Changing a minibinder against a Brevibacillus nitrite reductase

The target is nitrite reductase from Brevibacillus, possibly one domain of it: MGEFTKTITIGQVEEFPVQLGRVVQVGEERICVFRLLDGSMYALEDKSPYRGGPISEGIVSGKYVYDPLYDWKICLESGQVQEPDTGQVKIYQLQVIGDIVTVNME

The starting binder is a 91-residue minibinder: QSEYKIYRYTITLPDGTIVNALSSENLSESELEKIAEQVREFLKENPDIDLDKDGASAIIKLKIPDSKEKYRAFLIRNERGYFLIIRLEEQ

In silico complex, binder last:
Amino acid sequence: MGEFTKTITIGQVEEFPVQLGRVVQVGEERICVFRLLDGSMYALEDKSPYRGGPISEGIVSGKYVYDPLYDWKICLESGQVQEPDTGQVKIYQLQVIGDIVTVNME
Amino acid sequence: QSEYKIYRYTITLPDGTIVNALSSENLSESELEKIAEQVREFLKENPDIDLDKDGASAIIKLKIPDSKEKYRAFLIRNERGYFLIIRLEEQ
């Protein structure tokens, strides 16, 4: 059902460093994008739910990112903060066609 | 205001290992040296720790003798190397 989503081109895959967060501003939304070693890419809002850190500056470990200021571990696939902490980070759907990355804004 | 500060340090452990640190607090050279010693000791005491597992980390409670503040560090490794996230412990 693509006709209900706003899709924005945010760059080429090569512009997203491996294992580092990259911020993309789309309208009023600050989105952090991660490109992993296996080529998978994930997009999340760039703000920790309750501690305020920029997730984009966190440390990637597998399919998780650690908040750069706190010990919260956030699943890149689901946006869910891992136990013993709680919370949810908004995730965005990405599409990669060729080397072009687009984000669905809803 | 919702600004936050992230202080970044490159820490060389006593054995030469390089660790990249993110800290919520501004740390002195003396504090960083004490942290480096404790991280090295932790690694010596845990030689079989597997930080290569997906999402793995190790928690190190830091002792800084002249500080009223209690710190802890999260030790993480990925293909870019060793990382620490250093923060105040909440009371």

Every effect described here rests on how a computer model judges a predicted interface, so neither structures nor outcomes are measured.

The first design changes the binder by L22->Y/R80->K. L22, in the second strand, rests against target I59 and P68, while loop residue R80 hydrogen bonds to the backbone of target V18 and touches L20. The result is a poorer predicted binder, and the starting design remains the incumbent, the best so far. The variant cannot be placed reliably, so contacts do not show which change is responsible.

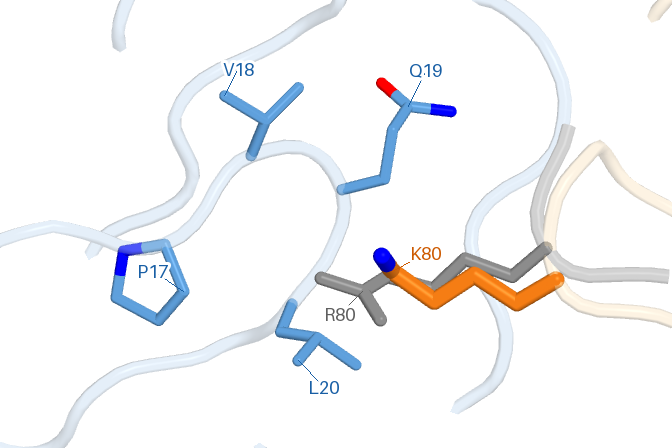
R80->K beside target P17, V18, Q19 and L20, with the old side chain gray, the new one orange and target residues blue. The close-ups each come from a single predicted structure, whose polar contacts are dashed; the text goes by what most predictions agree on, which may be fewer bonds.

L22->F/N78->H again replaces the leucine on target I59 and P68, along with a fourth-strand asparagine that hydrogen bonds to the backbone of target V60. The modelled interface deteriorates sharply, and no dependable binding arrangement emerges. Both new side chains are bulkier rings, so crowding at either site is plausible.

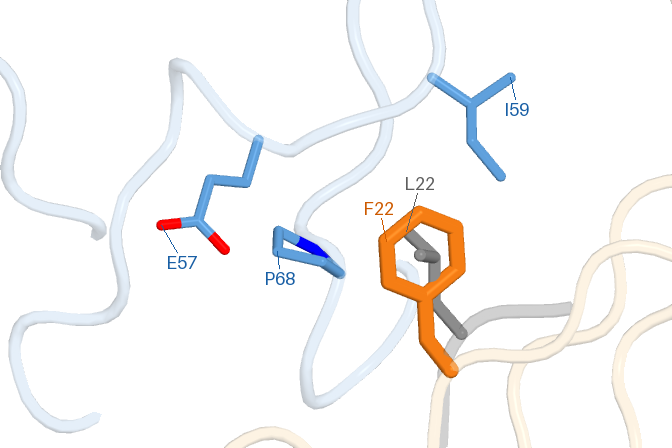
L22->F with target E57, I59 and P68.

S24->A alters a binder loop residue that only grazes target L69. The change is predicted to be harmless but brings no gain, so it is not kept. Alanine grazes the same leucine, suggesting that the hydroxyl contributes little.

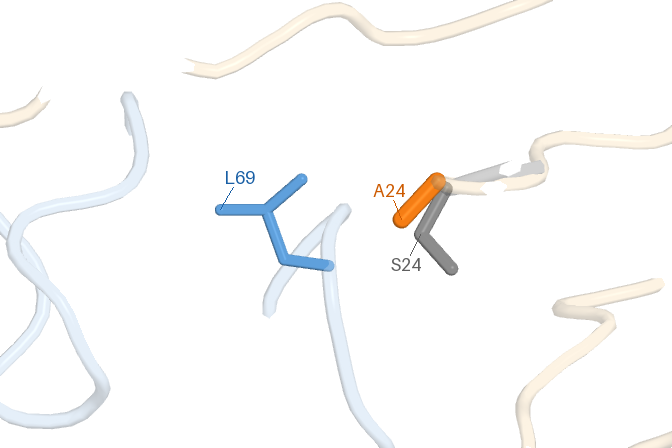
S24->A next to target L69.

I85->P falls in the binder's fifth strand, where isoleucine lies against target I59 and Y66. This design is predicted to bind far more weakly, and its position on the target is uncertain. Proline lacks a backbone NH and suits strands poorly, so it may disturb the sheet as well as remove hydrophobic contact.

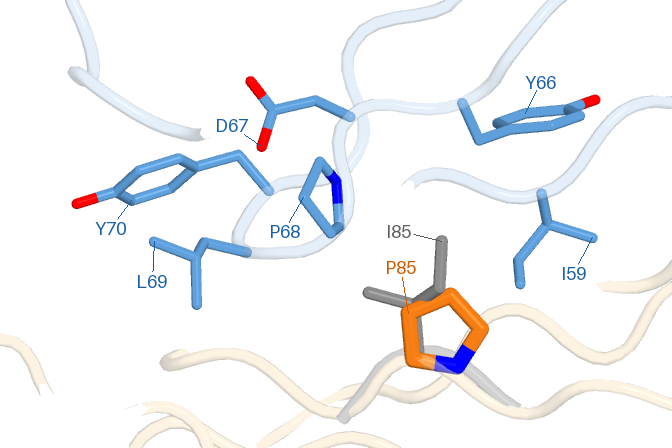
I85->P laid onto the incumbent's pose, with target I59 and Y66 through Y70.

In A56->G/R72->E, the binder's loop alanine starts with a backbone hydrogen bond to target S61, and its fourth-strand arginine with a salt bridge to target D71. Predicted binding is about the same, and the incumbent stays. G56 makes no lasting contact, and its neighbors lose their links to target S61 and G62. However, E72 hydrogen bonds to target Y70, binder F74 reaches target Y66, and binder I85 reaches target P68 and Y70. The gains may offset the losses.

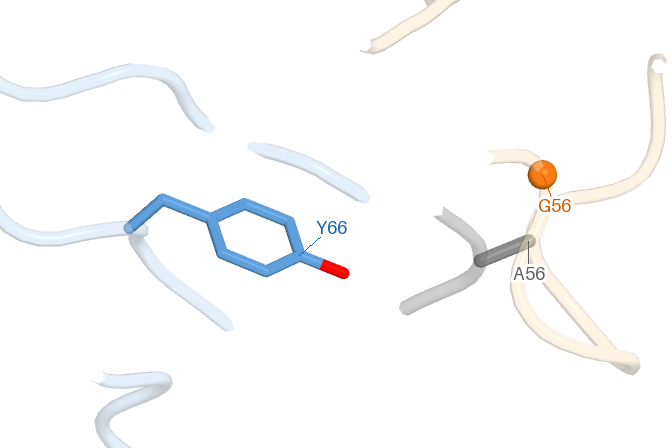
A56->G near target Y66.

A56->W/R87->M replaces that same alanine and a fifth-strand arginine that lies on target Y70 and pairs with D71. Together they are predicted to be very harmful, leaving no trustworthy model of the complex. Tryptophan may be too large for a loop so close to the target, or the lost salt bridge may matter.

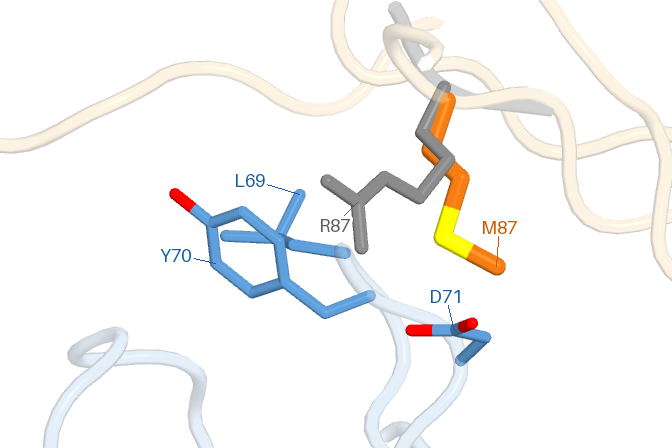
R87->M laid onto the incumbent's pose, with target L69, Y70 and D71.

Y4->F/S57->A removes two hydroxyls from binder loops. Y4 covers target G52, G53, P54 and L69, and S57 both touches and hydrogen bonds to target Y66. The modelled interface holds about level, and neither change is kept. F4 retains the old contacts and adds target R51, while A57 still touches target Y66. Neither hydroxyl appears essential.

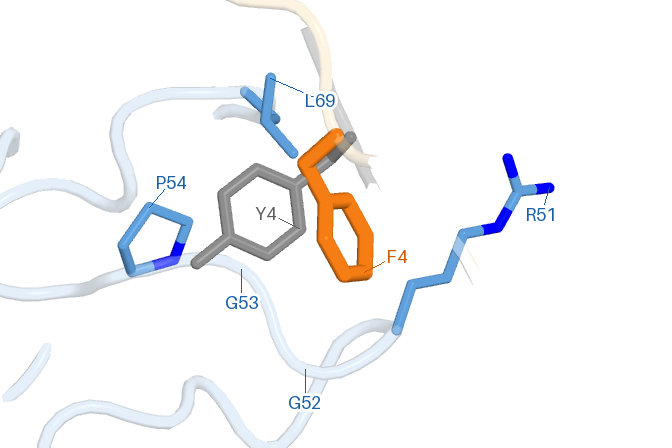
Y4->F with target R51, G52, G53, P54 and L69.

S57->F/F83->I changes the serine on target Y66 and a fifth-strand phenylalanine on target I59. This is a much poorer predicted binder, with no reliable placement. Added bulk at binder position 57 or reduced coverage by position 83 could each account for it.

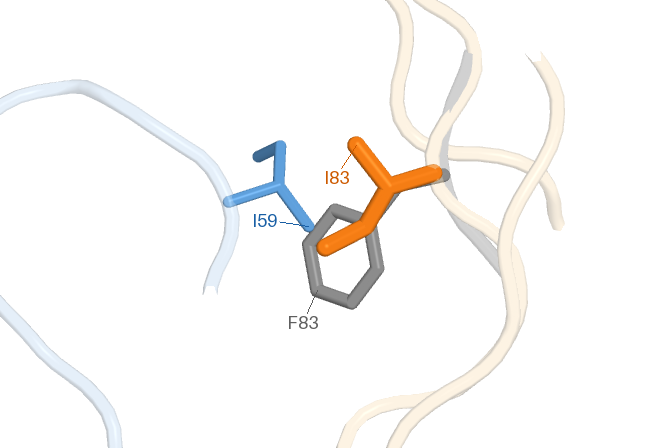
F83->I laid onto the incumbent's pose, beside target I59.

I6->R/R8->V acts near the binder's N terminus. Loop residue I6 nestles among target P54, E57, P68 and L69, and first-strand R8 forms a salt bridge with target E57. Predicted binding weakens greatly, and the model settles on no clear arrangement. The pair puts a charge into a largely nonpolar patch and removes a matched charge, either of which could be costly.

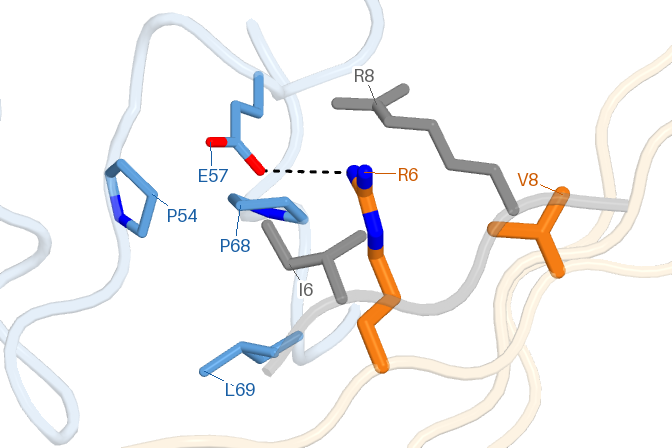
I6->R/R8->V with target P54, E57, P68 and L69.

F74->L/R87->M changes two neighbors of target D71. Binder F74, in the fourth strand, leans on it, while binder R87 forms a salt bridge with it and touches target Y70. The modelled interface improves, and this design becomes the incumbent. L74 contacts target Y66 as well as D71, M87 lies against target Y70 and D71, and binder I85 shifts from target Y66 to L69. Leucine may fit better than the rigid ring, though neither change is isolated. Since methionine is acceptable here, A56->W looks the likelier problem in the earlier pairing.

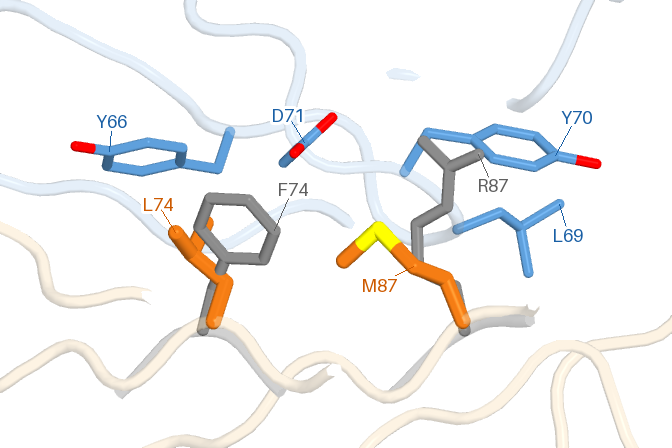
F74->L/R87->M with target Y66, L69, Y70 and D71.

On this background, K53->S/F83->L replaces a loop lysine that just brushes target S61 and the phenylalanine on target I59. The design is predicted to bind much more weakly and has no dependable placement. The lysine's marginal contact puts suspicion on F83->L, although K53 could matter to the binder's own structure.

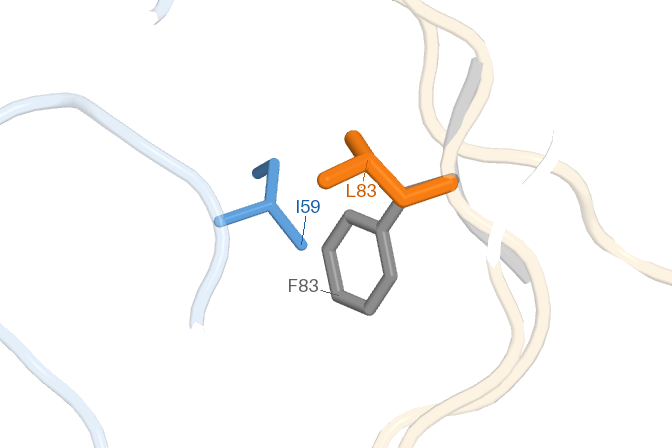
F83->L laid onto the incumbent's pose, beside target I59.

R80->M/F83->L combines that change over target I59 with one at the loop arginine, which in this incumbent touches target L20. The modelled interface deteriorates badly. L83 still reaches target I59, but M80 only skims target Q19. Binder G55 loses its bond to the backbone of target S61, among other losses that new contacts with target Y70 apparently cannot repay. Every design replacing F83 has fared badly, which suggests that the ring matters, but each carries a second change.

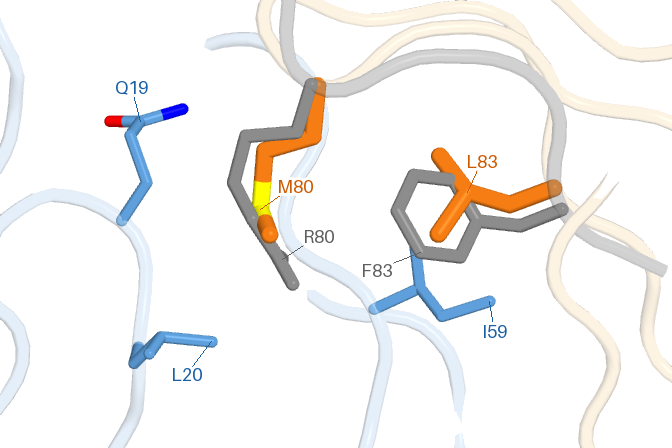
R80->M/F83->L with target Q19, L20 and I59.

S57->F now comes alone, replacing the serine that hydrogen bonds to target Y66. It is predicted to be strongly harmful. F57 still touches the tyrosine but cannot make the bond. Alanine also lacked that bond and was tolerated alongside Y4->F, so size is the likelier cause. This change could also explain the result of S57->F/F83->I by itself.

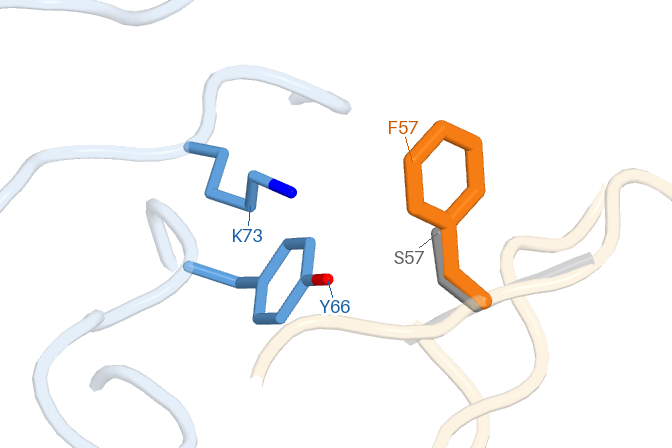
S57->F with target Y66 and K73.

L74->R puts a charge where the incumbent's leucine meets target Y66 and D71. The design is a better predicted binder and takes over as incumbent, carrying R74 and M87. Arginine preserves both contacts and adds a salt bridge to target D71. Binder D54 now touches target Y64, and binder I85 trades target L69 for Y66 and D71. Arginine probably suits the site because its hydrocarbon stem can lie along the tyrosine while its tip meets the aspartate.

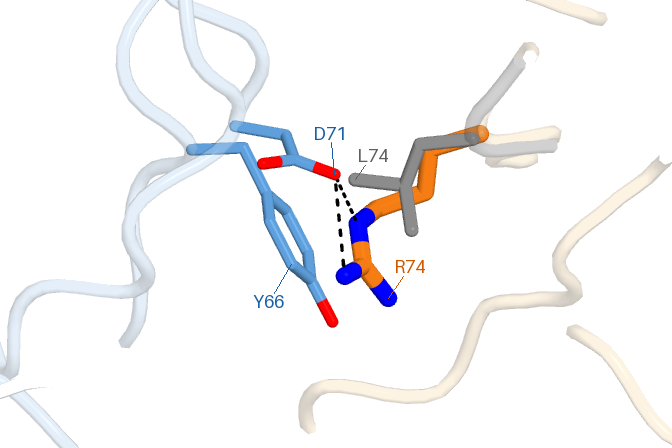
L74->R with target Y66 and D71.

Y4->H puts a smaller ring in place of the tyrosine covering target G52, G53, P54 and L69. Predicted binding is essentially unchanged, so the incumbent stands. Histidine keeps those contacts and adds a hydrogen bond to the backbone of target R51. A new bond need not bring a net gain, perhaps because polar groups can also bond to water.

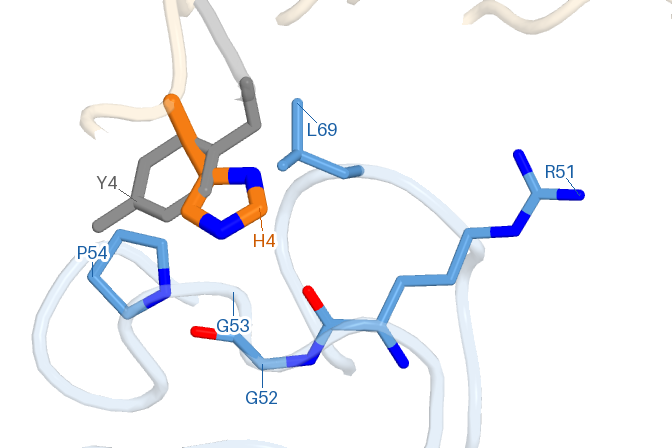
Y4->H with target R51, G52, G53, P54 and L69.

Y4->H/M87->R repeats that change and restores arginine where methionine rests on target Y70 and D71. This design is predicted to bind more tightly, and both changes enter the incumbent. H4 again bonds to the backbone of target R51. R87 touches target Y70, hydrogen bonds to its backbone and regains the salt bridge with target D71. Because histidine alone made no clear difference on the same background, the gain probably comes from the arginine or from the combination.

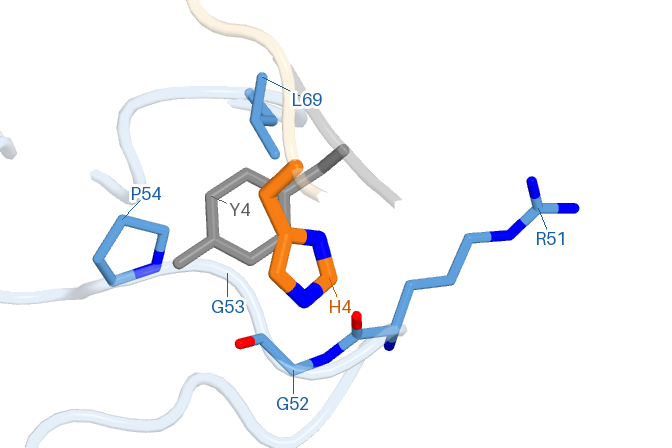
Y4->H, from the paired change, with target R51 through P54 and L69.

L22->Q/I86->V changes the leucine on target I59 and P68 and a fifth-strand residue with no consistent target contact. The pair is predicted to be harmless, without an advantage, and is not carried forward. Q22 still touches target I59 and hydrogen bonds to the backbones of target E57 and P68, while V86 stays out of the interface. Binder S24 and I85 gain contact with target L69. Flexible glutamine may fit where the earlier rings perhaps could not, exchanging some nonpolar contact for polar bonds.

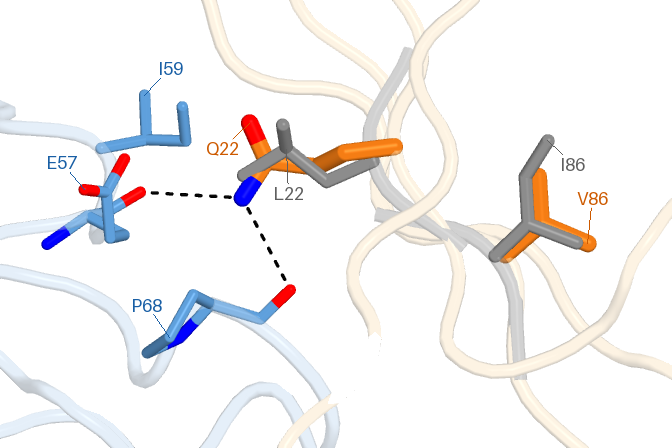
L22->Q/I86->V with target E57, I59 and P68.

A56->T/I85->N replaces the alanine whose backbone bonds to target S61 and the isoleucine now lying on target I59, Y66 and D71. The outcome is a far poorer predicted binder. N85 hydrogen bonds to target D71 and the backbone of D67 but leaves I59 and Y66. T56 hardly reaches target S61, and its loop loses contacts with target S61, Y64 and Y66. Lost hydrophobic cover and a displaced loop are both plausible causes.

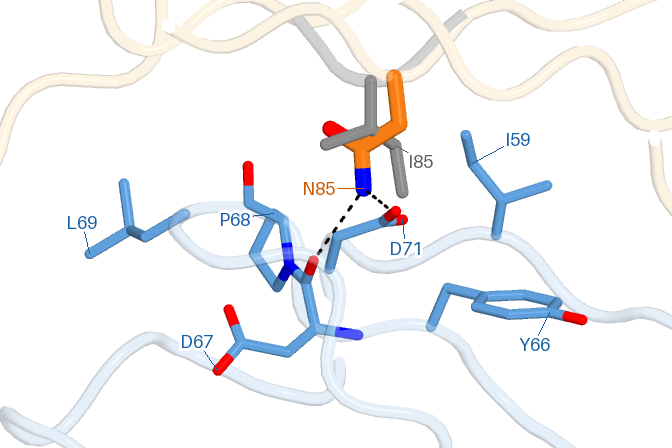
I85->N with target I59, Y66 through L69, and D71.

E79->V/I85->R changes that isoleucine together with a loop glutamate that hydrogen bonds to target Q19 and touches L37. The modelled interface deteriorates greatly. V79 touches both residues without the bond. R85 leaves target I59 and Y66 and bonds to the backbones of target P68 and L69, while binder H4 and R87 lose their bonds to the target backbone. As with asparagine, new polar contacts seem a poor exchange for hydrophobic ones, although E79->V may share the blame.

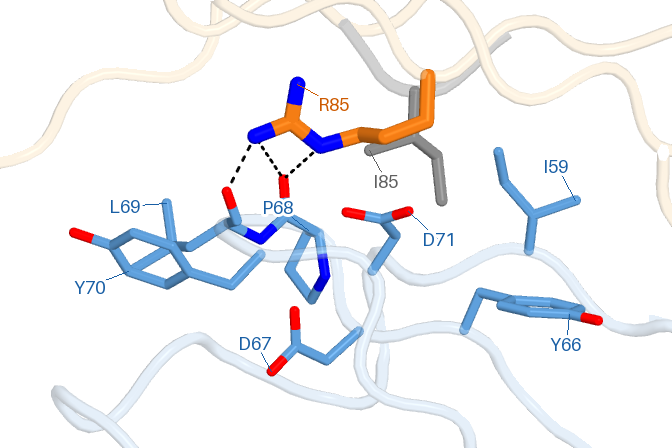
I85->R with target I59 and Y66 through D71.

The best design overall is the one produced by Y4->H/M87->R. It is a far better predicted binder than the start, and its interface is modelled with confidence. Because position 87 has returned to arginine, its net difference from the start is only Y4->H/F74->R.

Its sequence is: QSEHKIYRYTITLPDGTIVNALSSENLSESELEKIAEQVREFLKENPDIDLDKDGASAIIKLKIPDSKEKYRARLIRNERGYFLIIRLEEQ

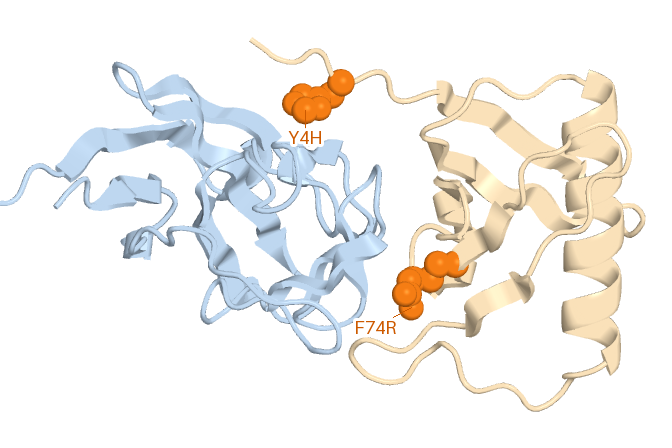
The whole final complex, with the target pale blue, the binder pale orange and the changed side chains H4 and R74 as orange spheres.

The predictions favor a binder that covers target I59 and Y66 with hydrophobic side chains and meets target D71 with positive charge. Binder I76, F83 and I85 provide the cover, although I76 was never varied. Arginines at binder positions 74 and 87 provide the charge, with the clearest evidence at 74, while R72 appears more negotiable. The binder loop from D54 to S57 lies close to target S61 and Y66, and small residues are favored at 56 and 57.

Elsewhere on the binder, position 4 accepts tyrosine, phenylalanine or histidine over target G52 through P54, and position 22 accepts leucine or glutamine. On the weaker evidence of paired changes, the predictions also favor keeping nonpolar I6, the salt bridge from R8 to target E57, and the polar contacts of N78, E79 and R80. They disfavor bulk at 57, proline at 85 and, less certainly, larger residues at 56, rings at 22 and smaller side chains at 83. Designs with a polar residue at 85 are predicted to bind far more weakly even when that residue makes new hydrogen bonds.